# Residue replacements in a minibinder for an SMI1-KNR4 protein

The target was the SMI1-KNR4 cell-wall protein of Marininema mesophilum, possibly a single domain of it.

Target sequence: MMKWKKMSTPISDEAMAEVEKQLGVKLPQDFVEWTQQFEGPESDHVWVDVNDEAQDVEGFLGPKSIIYDANLFFEDGDKKYREFGIAVPFAVDSIASKYFLFYPKGSESPSGIYFKSSDVDNSAVFDENGIRSELFISNTFQGFLDQLYHYDPFED

Starting binder sequence: MSEEEEEEYRERKYLFRVAAMYAFKKIKEKLGKDVSGRDNSEEYNRIAEVQARVVDMGITDLDEFAAKVLEILDE

The predicted pose of the binder on its target:
């Protein structure tokens, strides 16, 4: 079972509401409750598998960083992909890859949690039908947390 | 692409993630603070982008990777 590092000062309801307001989404309650209380795992070297490949989880974002990274998710050339919905990044790896909640256009609930590697553009995240299913990790934030594991590659 | 080439590619990607993880740890120690999460996106993104550049250089030795990242950050 993963142990979580508690925040010394919990994030306010107002800060979480500002994320929702700025991004035009309703955040899942399990995500809000966890994010307000916890900074991330107590231990280092946390991973999740995406499409059968291990990906590191370096850190979890606070509300200001969620807004910041969400505003950078789509580039000027991504006009067609913006039409599929809203991406809400909430966690990162060591090379600027993003773990994100994805909200299909017109939905107030996310369809799941997905991964975008920093070495690809959004044509590798979306196709003509929407977000690519091989990038799917979990239906829920709690499901994502339950898939996290510890592995220290430096003790081998 | 052959199966052998695909396996080598996956192994190199894994090694780069391990190297980046190691370098990030060294950077946090040098800065004396955890810059990888919460409301640190500007500092995180600057460091992570440098790490991505070093991945593109093909350096897989952990100490060499971290040294290169720190060198670029000091420019």
């Amino acid at each position: 079972m993963m142990k979580w590092k508690k925040m010394s000062t919990p994030i306010s309801d107002e800060a979480m509401a500002e994320v929702e307001k700025q991004l035009g989404v309703k955040l899942p309650q399990d995500f809000v409750e966890w994010t307000q209380q916890f900074e991330g795992p107590e231990s280092d070297h946390v991973w999740v598998d995406v499409n059968d490949e291990a990906q590191d989880v370096e850190g979890f974002l606070g509300p200001k960083s969620i807004i910041y990274d969400a505003n950078l998710f789509f580039e000027d050339g991504d006009k067609k992909y913006r039409e599929f919905g809203i991406a809400v990044p909430f966690a990162v790896d060591s090379i600027a890859s993003k773990y994100f909640l994805f909200y299909p256009k017109g939905s107030e609930s996310p369809s799941g949690i997905y991964f975008k590697s920093s070495d690809v553009d959004n044509s590798a995240v979306f196709d003509e039908n929407g977000i690519r299913s091989e990038l799917f990790i979990s239906n829920t934030f709690q499901g994502f947390l339950d898939q996290l594991y510890h592995y220290d590659p430096f003790e081998d | 692409m052959s199966e052998e080439e695909e396996e080598e590619y996956r192994e190199r990607k894994y090694l780069f993630r391990v190297a980046a993880m190691y370098a990030f740890k060294k950077i946090k120690e040098k800065l004396g603070k955890d810059v990888s999460g919460r409301d640190n996106s500007e500092e995180y993104n600057r460091i992570a982008e440098v790490q991505a550049r070093v991945v593109d250089m093909g350096i897989t030795d952990l100490d060499e990777f971290a040294a290169k990242v720190l060198e670029i950050l000091d420019e």

Every structure and effect on binding described here is a model's prediction, presumably a reasonable guess, and none was measured.

1. The binder replacement Leu62→Phe left predicted binding essentially unchanged. From the third helix, leucine had rested against target Phe154, and phenylalanine did the same, while binder Glu42 lost touch with target Tyr68. Either hydrophobic side chain apparently served here, and the starting design remained the incumbent.

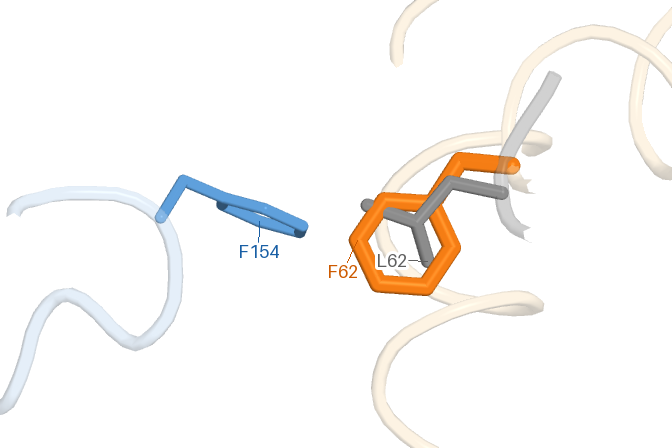
Leu62→Phe beside target Phe154, with the old side chain in gray, the new one in orange and target residues in blue. Only one of the repeated predictions is pictured each time, with dashes for its possible hydrogen bonds; a bond that most other predictions lack is treated as absent in the text.

2. Arg38→Ala also had a neutral predicted effect and was not kept. This loop arginine had hydrogen-bonded to the target backbone at Thr35 and Phe38, and its own backbone had bonded to target Phe60, Gly62 and Ser65. Alanine retained contact only with target Glu39, now including a backbone hydrogen bond. New salt bridges, from binder Lys13 to target Asp119 and binder Asp34 to target Lys5, may have compensated. Despite its extensive contacts, the arginine appeared dispensable.

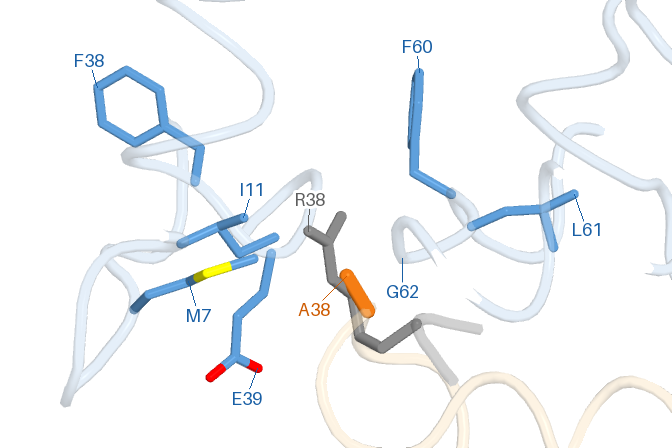
Arg38→Ala, with target residues including Phe38, Glu39, Phe60 and Gly62.

3. Arg10→Ile/Val18→Leu/Gln51→Arg/Leu62→Trp was predicted to weaken binding. In the first helix, Leu18 added target Trp47 to valine's contacts with Pro153 and Phe154, but nearby binder Met21 lost target His45 and Pro153. Trp62 found no stable partner. Ile10 still only grazed target Glu53, and Arg51 kept the hydrogen bond to the backbone of target Ser94. The larger side chains may have disturbed packing around the target's aromatic residues, although no single replacement could be blamed.

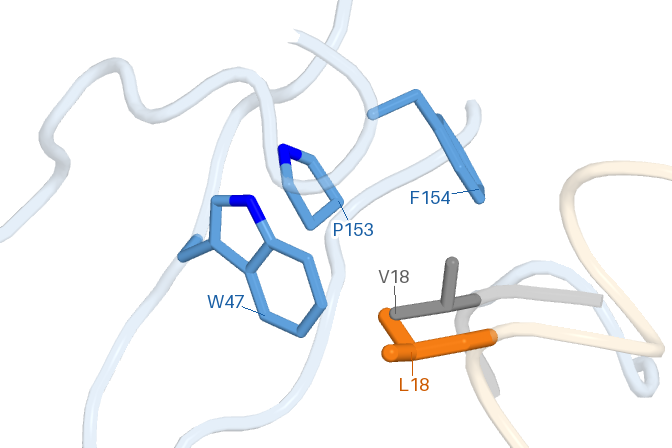
Val18→Leu, with target Trp47, Pro153 and Phe154.

4. For Arg17→Tyr/Phe24→Ser/Tyr44→Val/Leu62→Gln, the predicted effect was negative. Tyr17 kept arginine's hydrogen bond to target Gln55 and added contacts with Asp56, Asp93 and Ile95, while Ser24 hydrogen-bonded to target Glu58 where phenylalanine had packed. In the second helix, however, Tyr44 had lain against target Val92 and Ala96 and bonded to the backbone of Asp93 and Ala96. Valine, short and without a hydroxyl, kept only the packing against Ala96, and Gln62 scarcely reached target Phe154. These losses, or that of the positive charge at position 17, may have outweighed the gains.

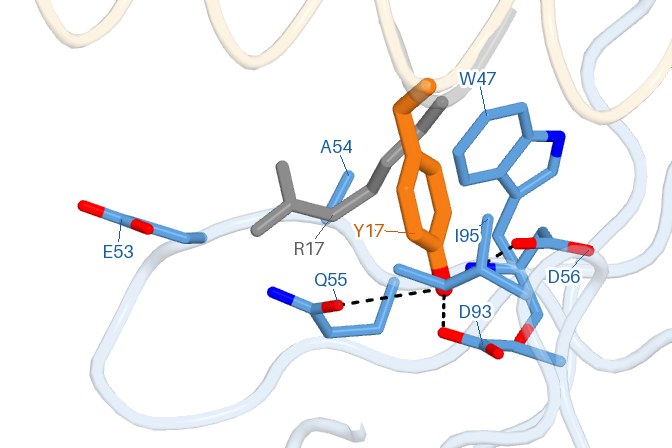
Arg17→Tyr, with target residues including Gln55, Asp56, Asp93 and Ile95.

5. With Arg17→Glu/Arg38→Glu, the design was far less likely to bind, by the model. No reliable binding arrangement emerged, so new contacts could not be assigned. Both replacements reversed a positive charge near acidic target residues, Asp56 and Asp93 for position 17 and Glu39 for position 38. Repulsion was a plausible cause, though the two reversals were not tested separately.

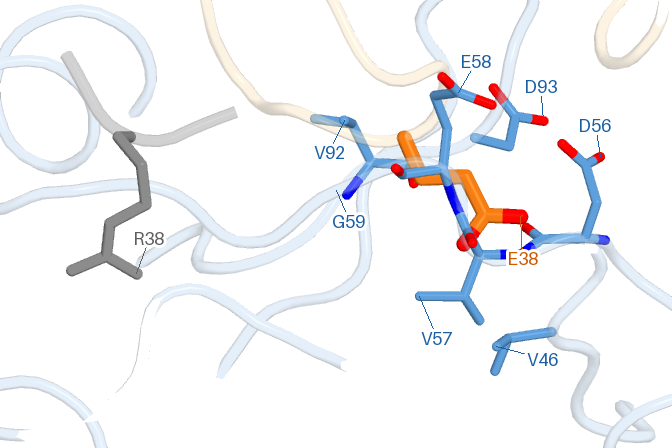
Arg38→Glu, with the variant laid onto the earlier design's pose and target residues including Asp56, Glu58 and Asp93.

6. Ala20→Tyr made no appreciable difference to predicted binding. Alanine in the first helix had only brushed target Ser94 and Ile95, whereas tyrosine packed against Ile95. Binder Tyr44 gained a hydrogen bond to the Ser94 backbone as binder Gln51 lost its own, and binder Arg38 released target Thr35. The ring seemed to redistribute contacts without net benefit, and the incumbent stayed.

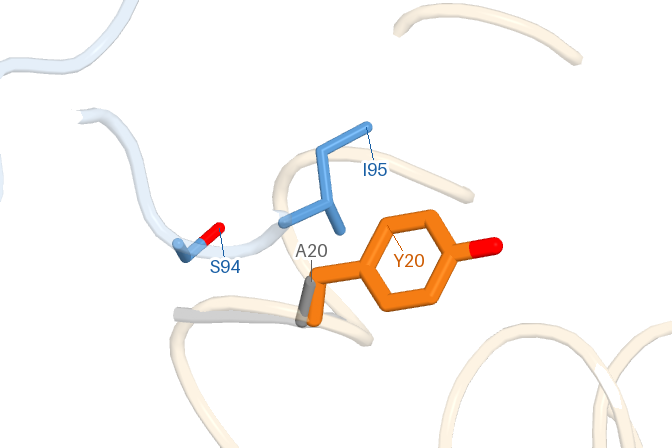
Ala20→Tyr, with target Ser94 and Ile95.

7. The predicted effect of Tyr22→Met/Gly37→Asp/Asp39→Tyr/Glu42→Arg was negative. Met22 preserved the contact with target Phe154, but the loop fared poorly. Binder Asp39 had lain against target Gly62 and Lys64 and hydrogen-bonded to the backbone of Lys64 and Ser65, whereas tyrosine merely skimmed Ser65. Asp37 made no lasting contact, and Arg42 loosened the packing against target Tyr68. A poorer fit of the loop and the adjoining helix was one possible explanation.

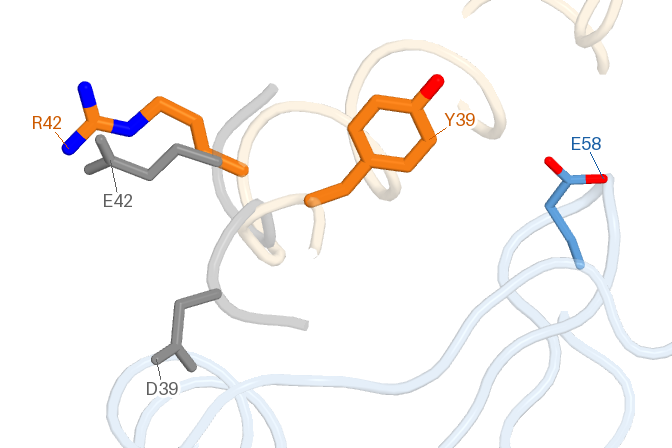
Asp39→Tyr/Glu42→Arg, with the old binder laid onto the new pose and target Glu58 drawn.

8. Arg10→Ile/Arg17→Leu/Tyr22→Gln/Arg38→Tyr was predicted to weaken binding greatly, and the model could not place the binder with confidence. The set stripped positive charge from a binder facing an acidic surface. Leucine also could not reproduce Arg17's hydrogen bond to target Gln55, and glutamine removed a ring that had rested on target Phe154. Without a dependable structure, these remained candidate causes.

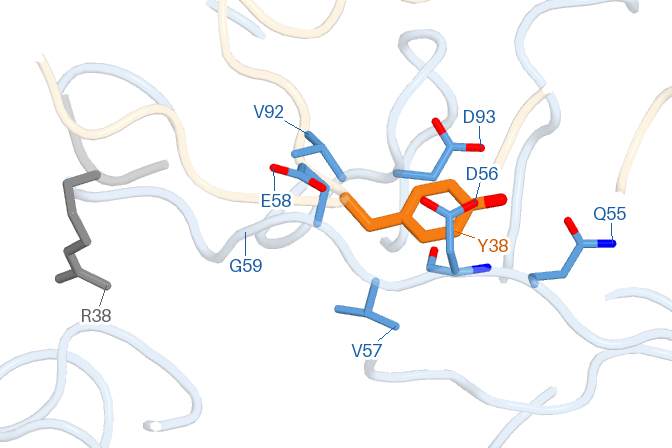
Arg38→Tyr, with the variant laid onto the earlier design's pose and target residues including Asp56, Glu58 and Val92.

9. Met21→Asp/Arg38→Phe/Asp39→Lys/Leu62→Pro likewise had a strongly negative predicted effect, leaving the binder's position uncertain. Binder Met21 had nestled among target His45, Trp47, Asp56, Pro153 and Phe154, a largely nonpolar site with one acidic member, where aspartate would probably be unwelcome. Proline could have distorted the third helix, and the loop replacements may have added to the damage.

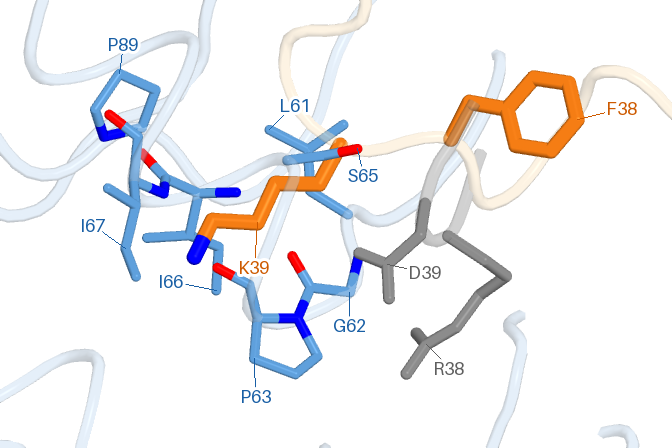
Arg38→Phe/Asp39→Lys, with the variant laid onto the earlier design's pose and target residues including Leu61, Gly62 and Ser65.

10. Asp39→Tyr alone made the design less likely to bind, by the model. Tyrosine left target Gly62 and Lys64 to pack against Glu58 and Gly59, hydrogen-bonding to Glu58 and, through its backbone, to Ser65. Its binder neighbour Arg38 lost backbone hydrogen bonds to target Gly62 and Ser65. The bulky ring appeared to win contacts at the expense of the loop's seating, which suggested that it had also contributed to the result of step 7.

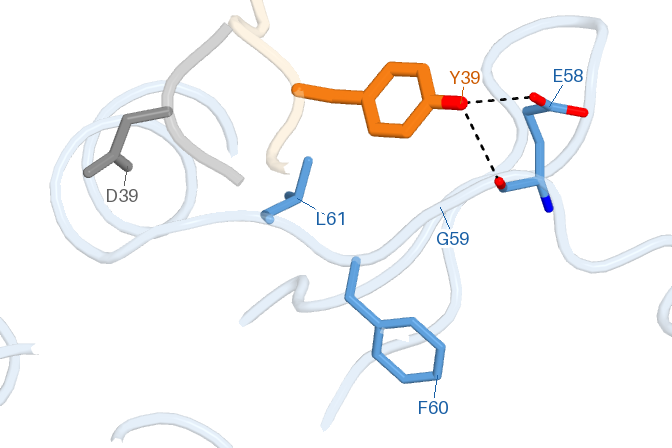
Asp39→Tyr, with the old binder laid onto the new pose and target Glu58, Gly59, Phe60 and Leu61 drawn.

11. Ser41→Met was predicted to strengthen binding greatly, and the variant became the incumbent. Early in the second helix, serine had hydrogen-bonded to target Ser65 and touched Tyr68. Methionine gave up those hydrogen bonds but extended across target Leu61, Ser65, Tyr68 and Asp69. The loop adjusted, with the backbone of binder Gly37 now bonding to target Ser65 and binder Asp39 losing some of its contacts. The long, flexible side chain probably filled a partly hydrophobic space that serine had left open.

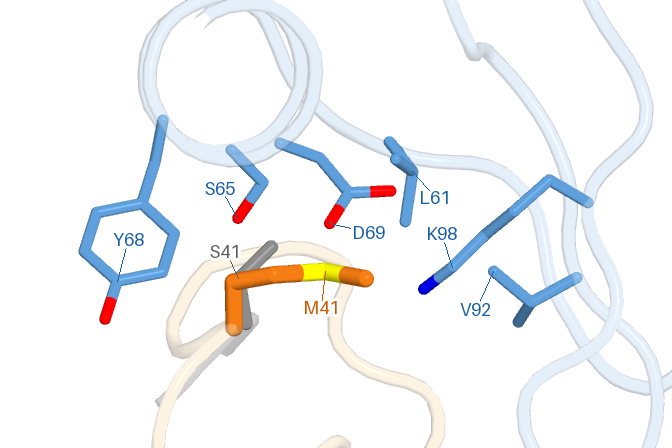
Ser41→Met, with target residues including Leu61, Ser65, Tyr68 and Asp69.

12. For Lys13→Arg/Phe16→His, the predicted effect was positive, and both were carried forward alongside Met41. Lysine had formed a salt bridge with target Glu53. Arginine instead paired with target Asp119, hydrogen-bonded to Ser117 and Ser118, and lay against Ile95, as might suit a guanidinium group able to donate hydrogen bonds in several directions. His16 also settled against target Ile95, where phenylalanine had made no consistent contact, and binder Tyr9 bonded to target Asp119. The first helix seemed better anchored, although the credit could not be divided between the replacements.

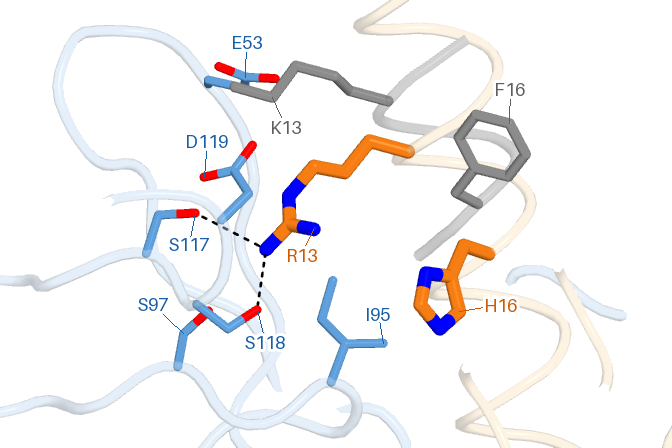
Lys13→Arg/Phe16→His, with target residues including Glu53, Ile95, Ser117, Ser118 and Asp119.

13. Relative to this new incumbent, Ala20→Ser/Ala52→Arg was much less likely to bind, by the model. Ser20 touched target Ser94 just as alanine had. Arg52, at a second-helix position previously free of steady contacts, reached target Ser118 and Asp119. Meanwhile binder Arg13 lost target Ile95 and Ser117 and paired with Glu53, and binder Tyr9 lost target Asp119. The new arginine may have competed for an occupied site, though a cost from serine, a poorer helix former than alanine, could not be excluded.

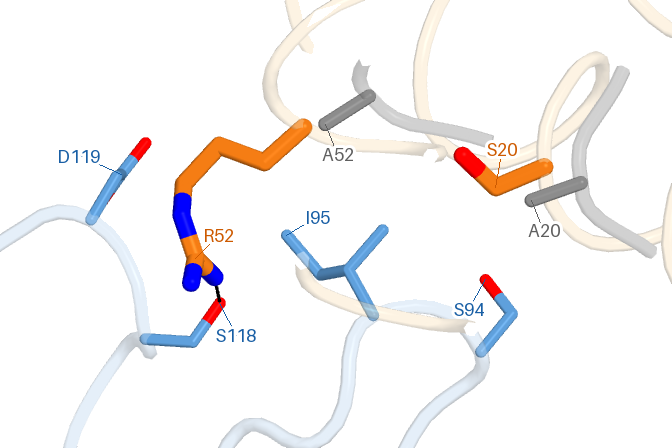
Ala20→Ser/Ala52→Arg, with target Ser94, Ile95, Ser118 and Asp119.

14. Tyr22→Ile/Asn40→Tyr had a strongly negative predicted effect and yielded no trustworthy arrangement of the complex. Binder Tyr22 had packed against target Phe154, while binder Asn40, just before Met41, had only grazed target Ser65. Losing the ring or crowding the loop might have mattered, but these modest contacts did not explain so large a change.

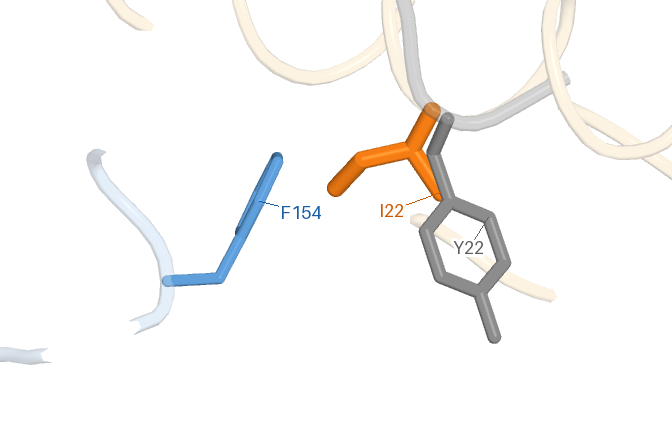
Tyr22→Ile, with target Phe154.

15. Gln51→Arg was predicted to weaken binding and was set aside. In the incumbent, this second-helix glutamine made only marginal contact with target Ser94. Arginine packed against target Ile95, and binder Arg13 gained a hydrogen bond to target Ser97, so the contacts did not account for the decline. Arginine here had also been part of the unfavorable set in step 3.

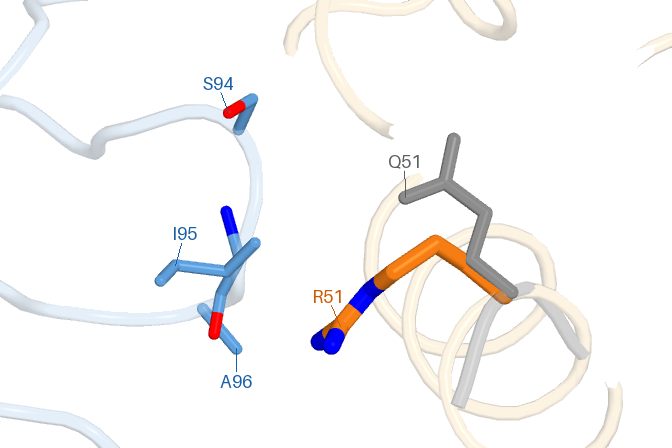
Gln51→Arg, with target Ser94, Ile95 and Ala96.

16. Met21→Ile/Phe24→Asn/Lys28→Val/Asn45→Tyr made the design more likely to bind, by the model, and the whole set was kept. Asn45 had by then only faint contact with target Tyr68 and Lys98, whereas tyrosine hydrogen-bonded to Asp69 and Lys98 and packed against Asp69 and Ala96. Ile21 retained target Trp47, Asp56 and Phe154 but let go of Pro153 and His45, the latter now met by binder Lys25. Asn24 barely reached target Glu58 and Ser94, and Val28 forfeited the salt bridge to Glu58. Tyrosine's longer reach offered a plausible source of the gain, but it was not tested alone.

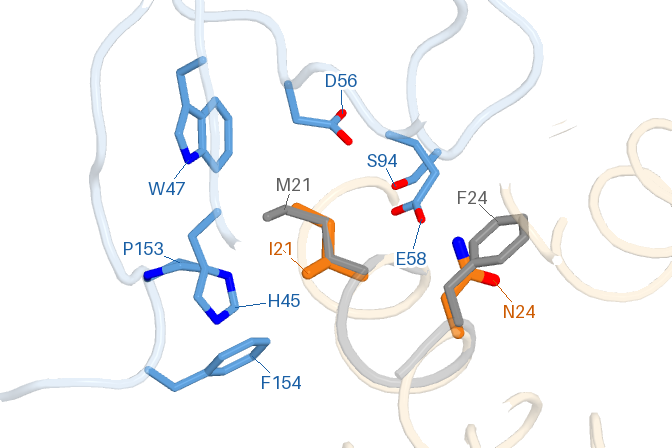
Met21→Ile/Phe24→Asn, with target residues including His45, Trp47, Asp56, Glu58 and Phe154.

The best design overall thus carried Lys13→Arg/Phe16→His/Met21→Ile/Phe24→Asn/Lys28→Val/Ser41→Met/Asn45→Tyr. It was predicted to bind far more strongly than the starting design, with a confidently modelled interface.

Final binder sequence: MSEEEEEEYRERRYLHRVAAIYANKKIVEKLGKDVSGRDNMEEYYRIAEVQARVVDMGITDLDEFAAKVLEILDE

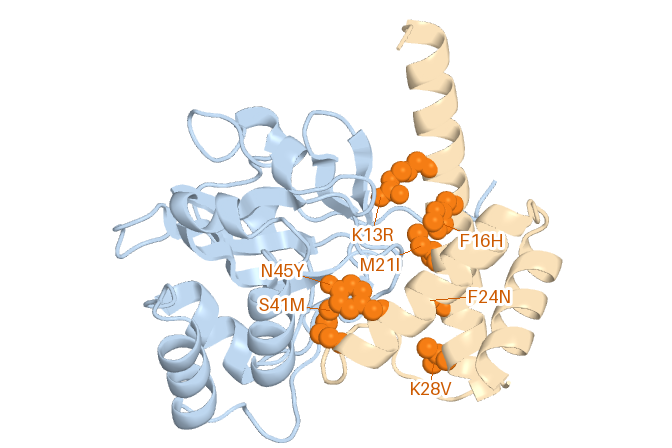
The final complex, with the target in pale blue, the binder in pale orange and side chains that differ from the start as orange spheres.

The predictions favored a binder that held this target with its first two helices and the loop between them. The clearest preference was for a long, nonpolar side chain, methionine, at binder position 41, against target Leu61 and Tyr68. Beside it, tyrosines at binder positions 44 and 45 combined packing with hydrogen bonds, the first along target Val92 to Ala96 and the second at Asp69 and Lys98.

On the first helix, the favored design offered arginine at position 13 to target Ser117, Ser118 and Asp119, and arginine at 17 to target Gln55, Asp56 and Asp93, with His16 against target Ile95. Hydrophobic or aromatic side chains at binder positions 14, 18, 21, 22 and 62 covered target Trp47 and Phe154. Most of these preferences rested on contacts and combined replacements, so they were less certain than that for Met41.

The predictions argued directly against tyrosine at binder position 39 and arginine at 51. More tentatively, they disfavored removing Arg17, placing acidic residues at 17, 21 or 38, shrinking Tyr44, and adding an arginine at 52 that could compete with Arg13. New contacts were a poor guide when they came at the cost of an existing fit.